Shaping a minibinder against a clostridial LpdD-like domain

A tryptophan in the C-terminal helix marked the site on the target, an LpdD-like chaperone-like domain-containing protein from Clostridium. All structures and binding effects described here were computed, and none was measured.

Target sequence: MIKIEKSTEDLKVTFIVVKMGNDMNISILGGDKPHIGAIALAVPREHFSENEKTSVSVSLLTVTGQKEDEIVMPVAKKISTSFNSSVVVSCGIHKDNITLKEIRTFVDLVNKATEEFIDKFKGLWDKLIS

Starting binder, 85 residues: RRKGRRAYARRIGPGNLYEVVLKVGGMEFVEPVPATSLDELIDAAADALLDLFEDSFGDEAKERLSREKLKEILEEYADELEAAL

A model of the two together, with the target as the first chain:
């Protein structure tokens, strides 16, 4: 599996990627009681023109109906678009008495982990092989 | 820092099961492997990590990486790996 952690002083998000051939199953964990609050499936659509951007269909399942739905859909869409792959994203972030500021912080950490997953593959081979 | 990578292992539960971690930049590539010796740990980790890289990066991994190359990389961290045994 591939693991990415992003944190502040008090808050941590863990991004876990399990490859399933070209497809991905991604778990996003945060806070003090990991669980599953929402799941998104993103599936790429075919294009007939080289100039068309990849588009994706996104399906959502919610367990709690809270902020995780706002997290899983953009993440699944972005990763599916970037890799032209089917992507399942599950997310469960829990903290007792969570504030709006803390919710925004978790979302920012998730976005940073997503961007790091997508962008830093460009330097991977030089760091690994050299 | 100079190599941009690090490797180590840790025991996961009672018995001969280990988690091998290869950190490259900001990413960790993590595989559970069974082992009873350093040589077995390195062999099993190289196989598991090669599969992970090929699954993750497809033909690019197949062109740039081999089981033998991963063993060479892991052998650079033999002391850190052995510490878990």
């Amino acid at each position: 599996m591939i693991k990415i952690e992003k944190s502040t002083e008090d808050l941590k998000v863990t991004f876990i990627v399990v490859k399933m051939g070209n497809d991905m199953n991604i778990s996003i964990l945060g806070g003090d009681k990991p669980h599953i609050g929402a799941i998104a499936l993103a599936v790429p659509r075919e294009h007939f023109s080289e100039n068309e951007k990849t588009s994706v269909s996104v399906s959502l399942l919610t367990v709690t109906g809270q902020k995780e739905d706002e997290i899983v859909m953009p993440v699944a869409k972005k990763i599916s678009t970037s890799f032209n792959s089917s992507v399942v994203v599950s997310c469960g972030i829990h903290k007792d008495n969570i504030t709006l500021k803390e919710i925004r912080t978790f979302v920012d950490l998730v976005n940073k982990a997503t961007e790091e997953f997508i962008d830093k593959f460009k330097g991977l081979w030089d760091k690994l092989i050299s | 820092r100079r190599k941009g990578r690090r490797a180590y292992a840790r025991r996961i539960g009672p018995g001969n099961l280990y988690e091998v971690v290869l950190k490259v930049g900001g990413m960790e590539f993590v595989e559970p492997v069974p082992a009873t010796s350093l040589d077995e740990l390195i062999d099993a980790a190289a196989d598991a990590l090669l599969d992970l890289f090929e699954d993750s990066f497809g033909d690019e991994a197949k062109e740039r990486l081999s089981r033998e190359k991963l063993k060479e990389i892991l052998e650079e961290y033999a002391d850190e790996l052995e510490a878990a045994l």

The binder's third strand paired with the target's N-terminal strand at M1 and K3, while its helices gathered around target W125 and L128. Each trial mutated the best binder so far, called the working design.

Trial 1 combined K3→L, L52→P and F53→H. Binder K3 had grazed target S130, while in the first helix L52 had touched target M1 and F53 had lain against W125 and L128. The modelled interface was less stable. H53 met target I2, K19 and W125 but left L128, and P52 only brushed the target. A proline within a helix and a polar ring among hydrophobic residues were both plausible costs.

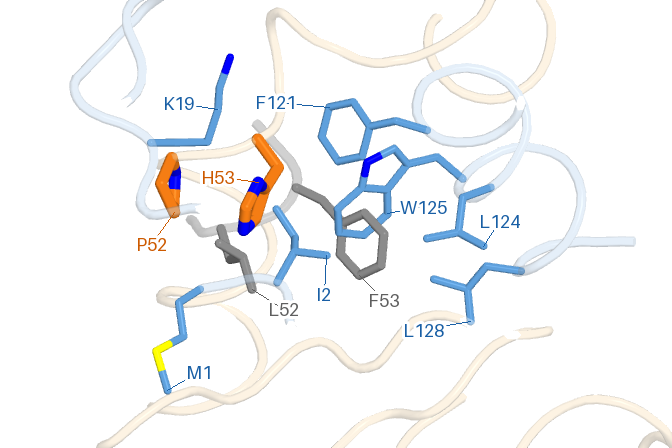
Binder F53→H and L52→P near target M1, I2, K19, W125 and L128, with old side chains gray, new ones orange and target residues blue. Dashes in these pictures mark polar contacts in a single prediction; a bond that most other predictions lack is treated as absent in the text.

Trial 2 made E60→G and A61→R in the second helix, where both residues had touched target W125 and E60 had hydrogen-bonded to it. The binder was predicted to grip more loosely than the working design. R61 formed a salt bridge with target D126, but G60 made no steady contact. The new charge pair apparently did not repay uncovering the tryptophan and placing a flexible glycine in a helix.

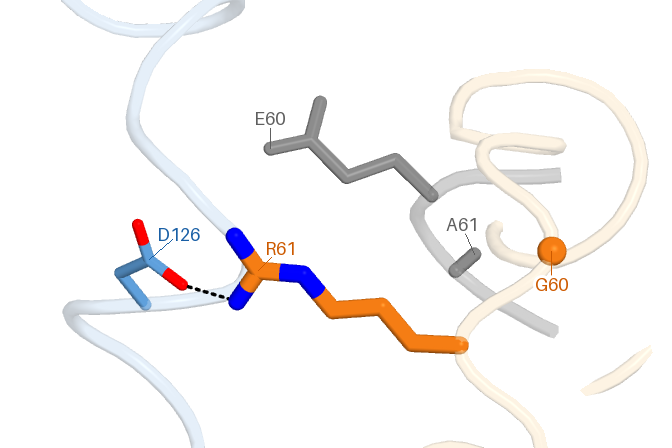
A61→R and E60→G near target D126, with the old binder laid onto the new pose.

Trial 3 introduced R5→D, L52→Y and L65→I. Binder R5 had hydrogen-bonded to the backbone of target L128, L52 had touched M1, and the loop residue L65 had covered W125 and L128. Binding was computed to be looser. Y52 hydrogen-bonded to the target's M1 backbone and reached K19 and F121, but D5 and I65 both disengaged, suggesting that the loss lay around L128.

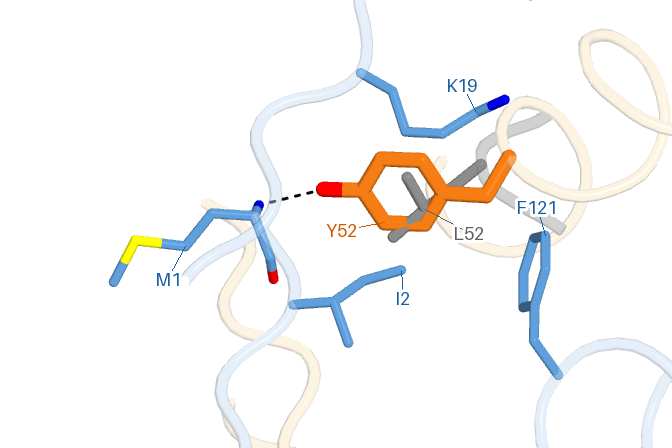
L52→Y near target M1, I2, K19 and F121, with the old binder laid onto the new pose.

Trial 4 paired L22→I, at a strand position that skimmed target L128, with R64→E, at a helix position resting on W125. The predicted interface was less stable. I22 remained marginal, while E64 sat near the target's acidic D126. Repulsion was a likely cause, though the pair was not separated.

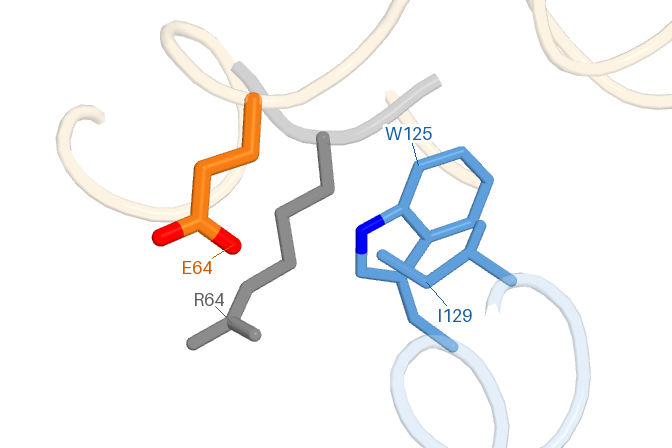
R64→E beside target W125 and I129.

Trial 5 tested E19→L and M27→Y. Binder E19 had scarcely reached target M1, whereas M27, in the pairing strand, had nestled among I2, I4, F117 and F121. The expected grip was about as tight as before, and the working design stayed. L19 made no steady contact. Y27 traded target F117 for L124 and hydrogen-bonded to the E116 backbone, so there seemed to be room for a ring, without clear benefit.

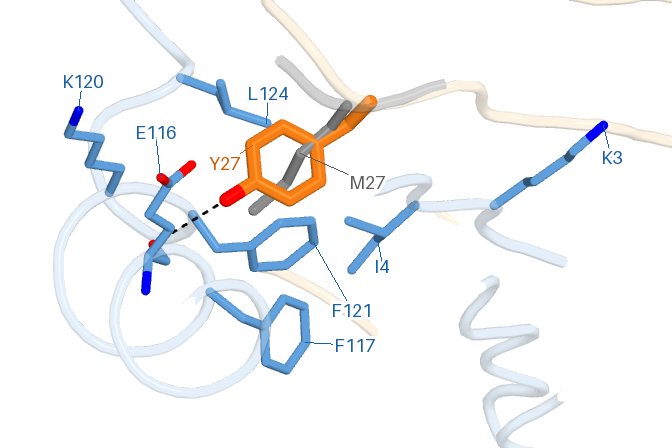
M27→Y among target I4, E116, F117, F121 and L124.

Trial 6 made F53→I and E60→I, replacing two neighbours of target W125, the first of which also touched L128. Binding was predicted to be looser, and no reliable pose emerged. Isoleucine offers neither a flat ring nor a hydrogen-bonding group and suits helices only moderately, but any such explanation remained conjecture.

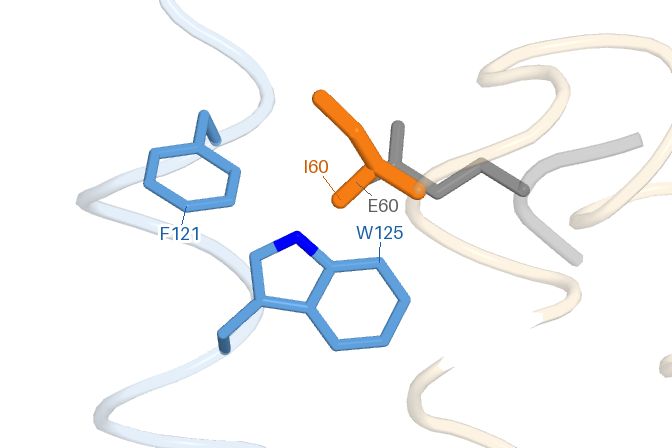
E60→I near target F121 and W125.

Trial 7 changed only R64→I, where the arginine had leaned on target W125. The modelled interface was about as stable as before, and the mutation was not kept. I64 touched both W125 and I129, suggesting that nonpolar contact sufficed here without a positive charge.

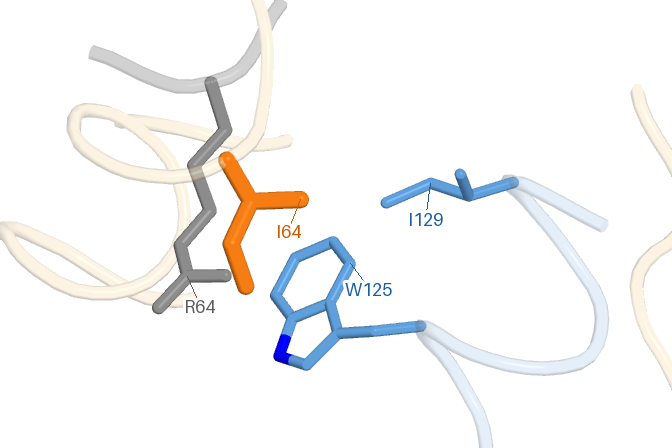
R64→I beside target W125 and I129.

Trial 8 made S56→T in the first helix, where the serine had touched target K19. The binder was predicted to grip more tightly, and this became the working design. T56 reached target I2 and F117, and binder L52 shifted from M1 to I2. The added methyl group probably filled a small hydrophobic gap between the target's strand and helix.

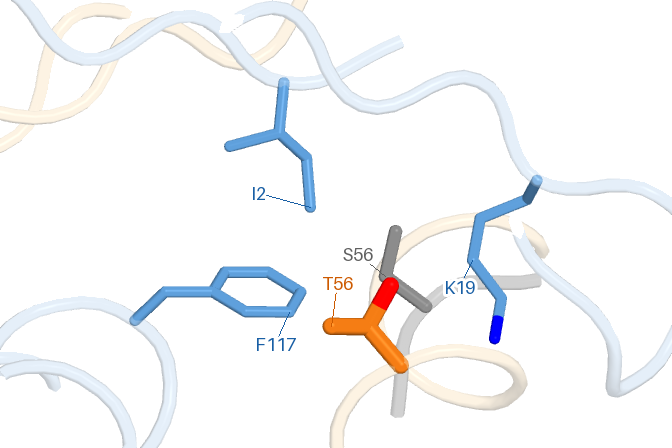
S56→T among target I2, K19 and F117.

Trial 9 combined F57→Y and E60→Y. Binder F57 had contacted target K120, L124 and W125, and E60 had hydrogen-bonded to W125. Computed binding was tighter, and both tyrosines were carried forward. Y57 reached target F83 and hydrogen-bonded to the F117 backbone, Y60 lay against K120 and F121, and binder G26 gained a backbone hydrogen bond to E116. A ring with a polar tip may have suited this mix of nonpolar surface and accessible backbone, though neither mutation could be credited alone.

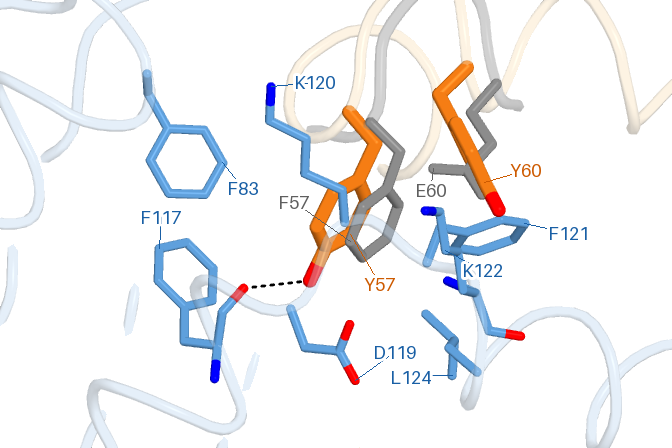
F57→Y and E60→Y near target F83, F117, K120, F121 and L124.

Trial 10 tested F29→I in the pairing strand, where the ring had bridged target I2 and L124. The predicted interface was far less stable. I29 kept L124 but lost I2, and the bond from binder G26 to target E116 disappeared. The shorter, branched side chain seemed unable to span the target's strand and helix.

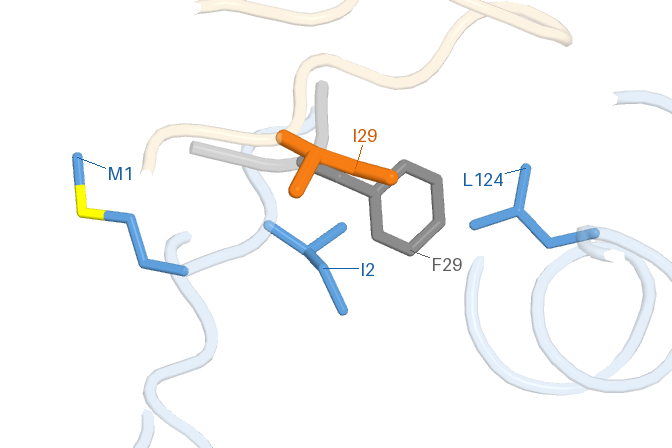
F29→I near target M1, I2 and L124.

Trial 11 made G4→A and Y57→F. Binder G4, in a loop, had grazed target K127, while Y57 had held F83, K120, L124 and the F117 backbone. The expected grip was far looser. A4 settled against K127, and F57 moved to F121, L124 and W125, giving up F83 and the hydrogen bond. The missing hydroxyl was the likelier cause, although alanine might also have strained the loop.

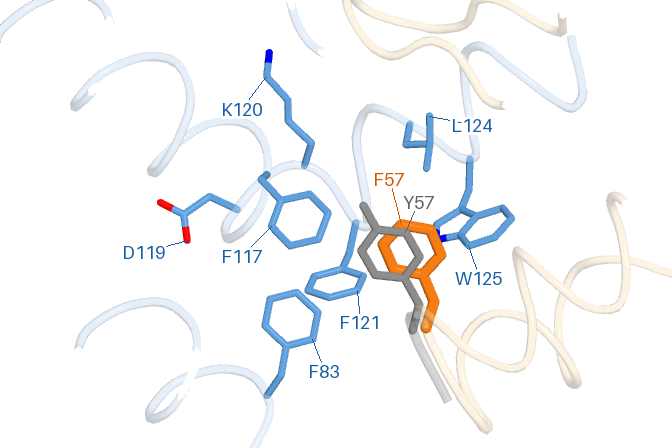
Y57→F among target F83, F117, F121, L124 and W125.

Trial 12 introduced V30→W, at a strand residue that touched target M1 and paired with its backbone. Predicted binding was indistinguishable from that of the working design, which was retained. W30 preserved the pairing and spread over target I2 and K3, and binder E28 gained a salt bridge to K3. The position perhaps mattered mainly through its backbone.

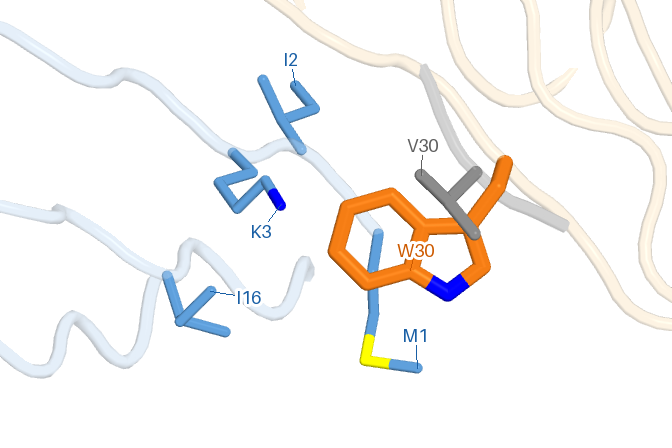
V30→W beside target M1, I2 and K3.

Trial 13 combined F29→L, F53→N and D55→E. Binder F29 had spanned target I2 and L124, F53 had touched L128, and D55 had made a backbone hydrogen bond to K19. The modelled interface was far less stable. L29 kept both partners, N53 hydrogen-bonded to target W125 but left L128, and E55 touched G21 in place of K19. Removing two rings plausibly loosened the hydrophobic centre, but the blame could not be divided.

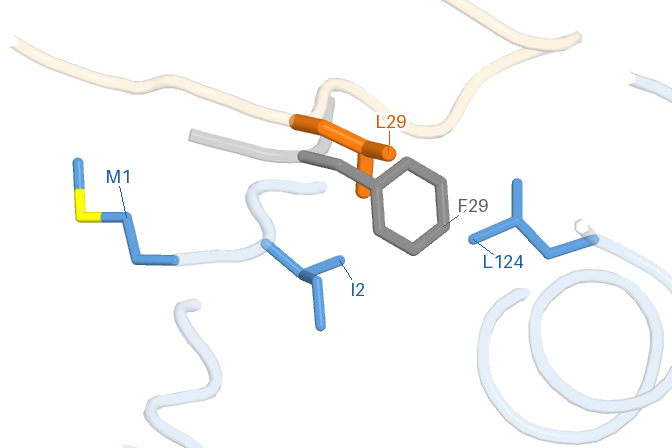
F29→L near target M1, I2 and L124.

Trial 14 made T56→F, where the threonine had fitted among target I2, K19 and F117. The binder was predicted to grip more loosely. F56 kept these partners and added V17, but binder L52 lost target I2 and Y57 lost F83. A gap that suited threonine better than serine was probably too small to take a ring without displacing its neighbours.

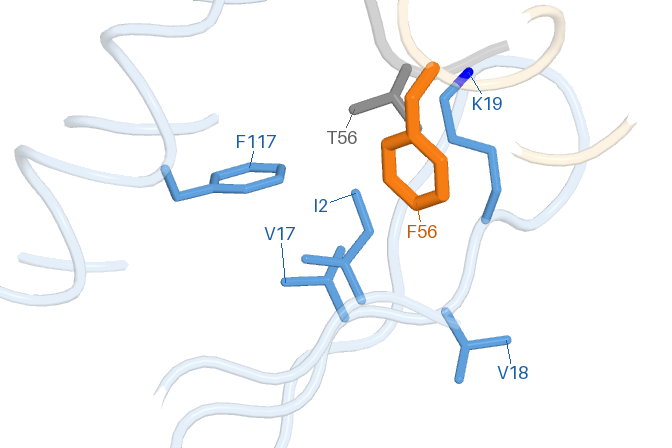
T56→F among target I2, V17, K19 and F117.

Trial 15 paired L22→A with K69→S. Binder L22 had skimmed target L128, and K69, in the third helix, had rested on I129. Computed binding was far looser, with no dependable pose. Such modest contacts hardly explained the size of the loss; shortening L22 may have undermined the binder's own core.

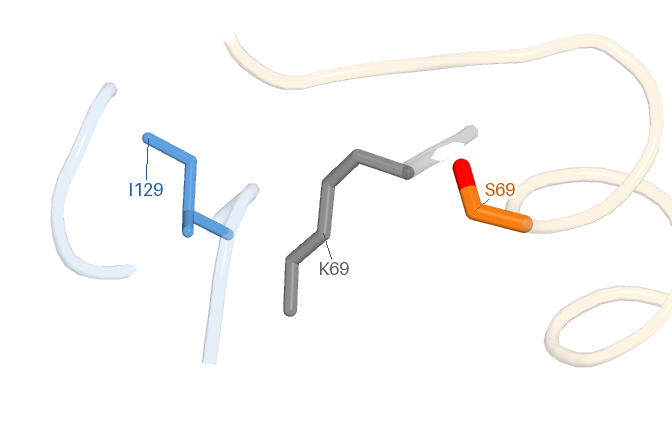
K69→S near target I129.

Trial 16 made D55→S, E63→K and A78→P. Only D55 had steadily engaged the target, through its backbone hydrogen bond to K19. The predicted interface was more stable, and all three were carried forward. S55 kept that bond, K63 and P78 made no steady contact, and binder Y60 shifted to target K122 and W125. The contacts did not explain the gain, though shedding negative charge near target D119 and D126 might have helped.

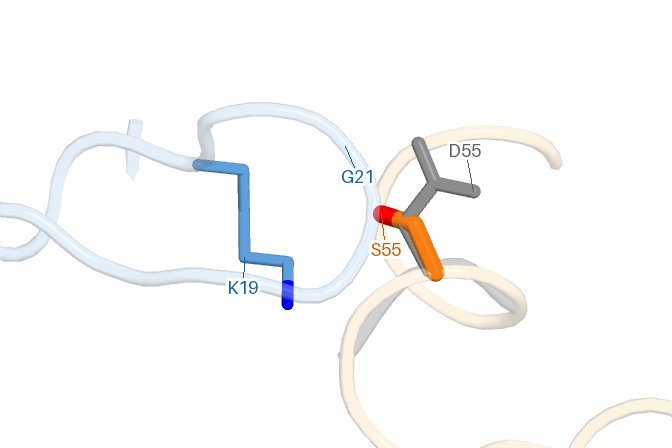
D55→S beside target K19 and G21.

Trial 17 combined M27→F, Y57→F and Y60→K. Binder M27 had touched target I4, E116, F117 and L124, Y57 had held F83, L124, W125 and the F117 backbone, and Y60 had covered K122 and W125. The expected grip was far looser. F27 spread widely over the target, but F57 lost F83 and the hydrogen bond, and K60 kept only W125. The result echoed trial 11 in pointing to the Y57 hydroxyl, again without isolating it.

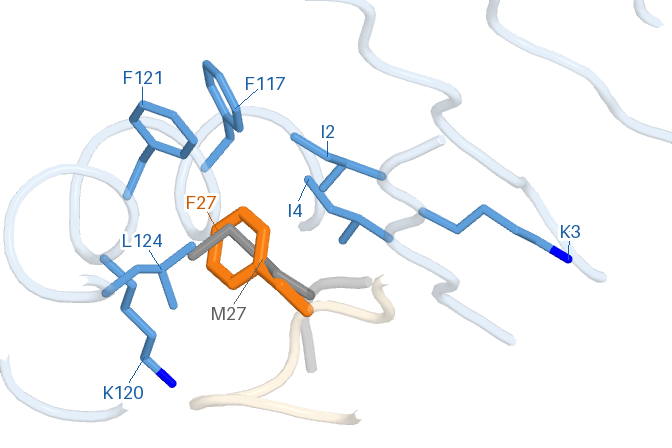
M27→F among target I2, I4, F117, F121 and L124.

The best design was that of trial 16, carrying D55→S, S56→T, F57→Y, E60→Y, E63→K and A78→P. It had a confidently modelled interface and was predicted to bind far better than the start.

Final binder: RRKGRRAYARRIGPGNLYEVVLKVGGMEFVEPVPATSLDELIDAAADALLDLFESTYGDYAKKRLSREKLKEILEEYPDELEAAL

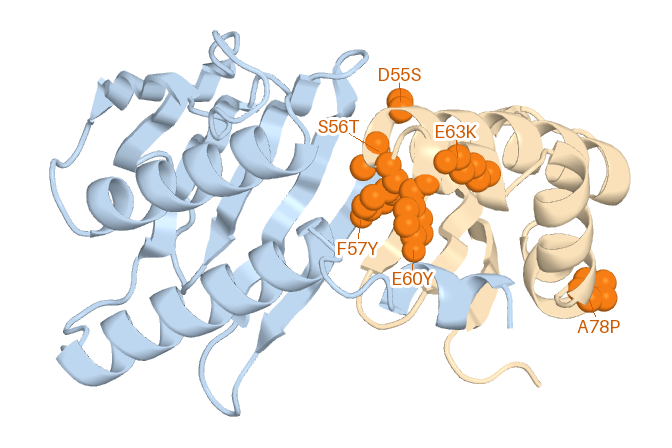
The final complex, with the target pale blue, the binder pale orange and side chains that differ from the start as orange spheres.

The predictions favored a binder that paired its backbone with target M1 and K3 through positions 28 and 30 and filled the hydrophobic space between the target's strand and helix. The clearest preferences were phenylalanine at binder position 29, spanning target I2 and L124, and a small, methyl-bearing threonine at 56, against I2 and F117. Combined mutations also supported tyrosine at 57, bonded to the target's F117 backbone, and cover for W125 and L128 from F53, Y60 and L65. Positions 27, 30 and 64 tolerated some other hydrophobic residues without gain. The predictions disfavored a smaller aliphatic residue at 29 and bulk at 56 and, less certainly, polar residues at 53, an acid near target D126 and truncation of binder L22.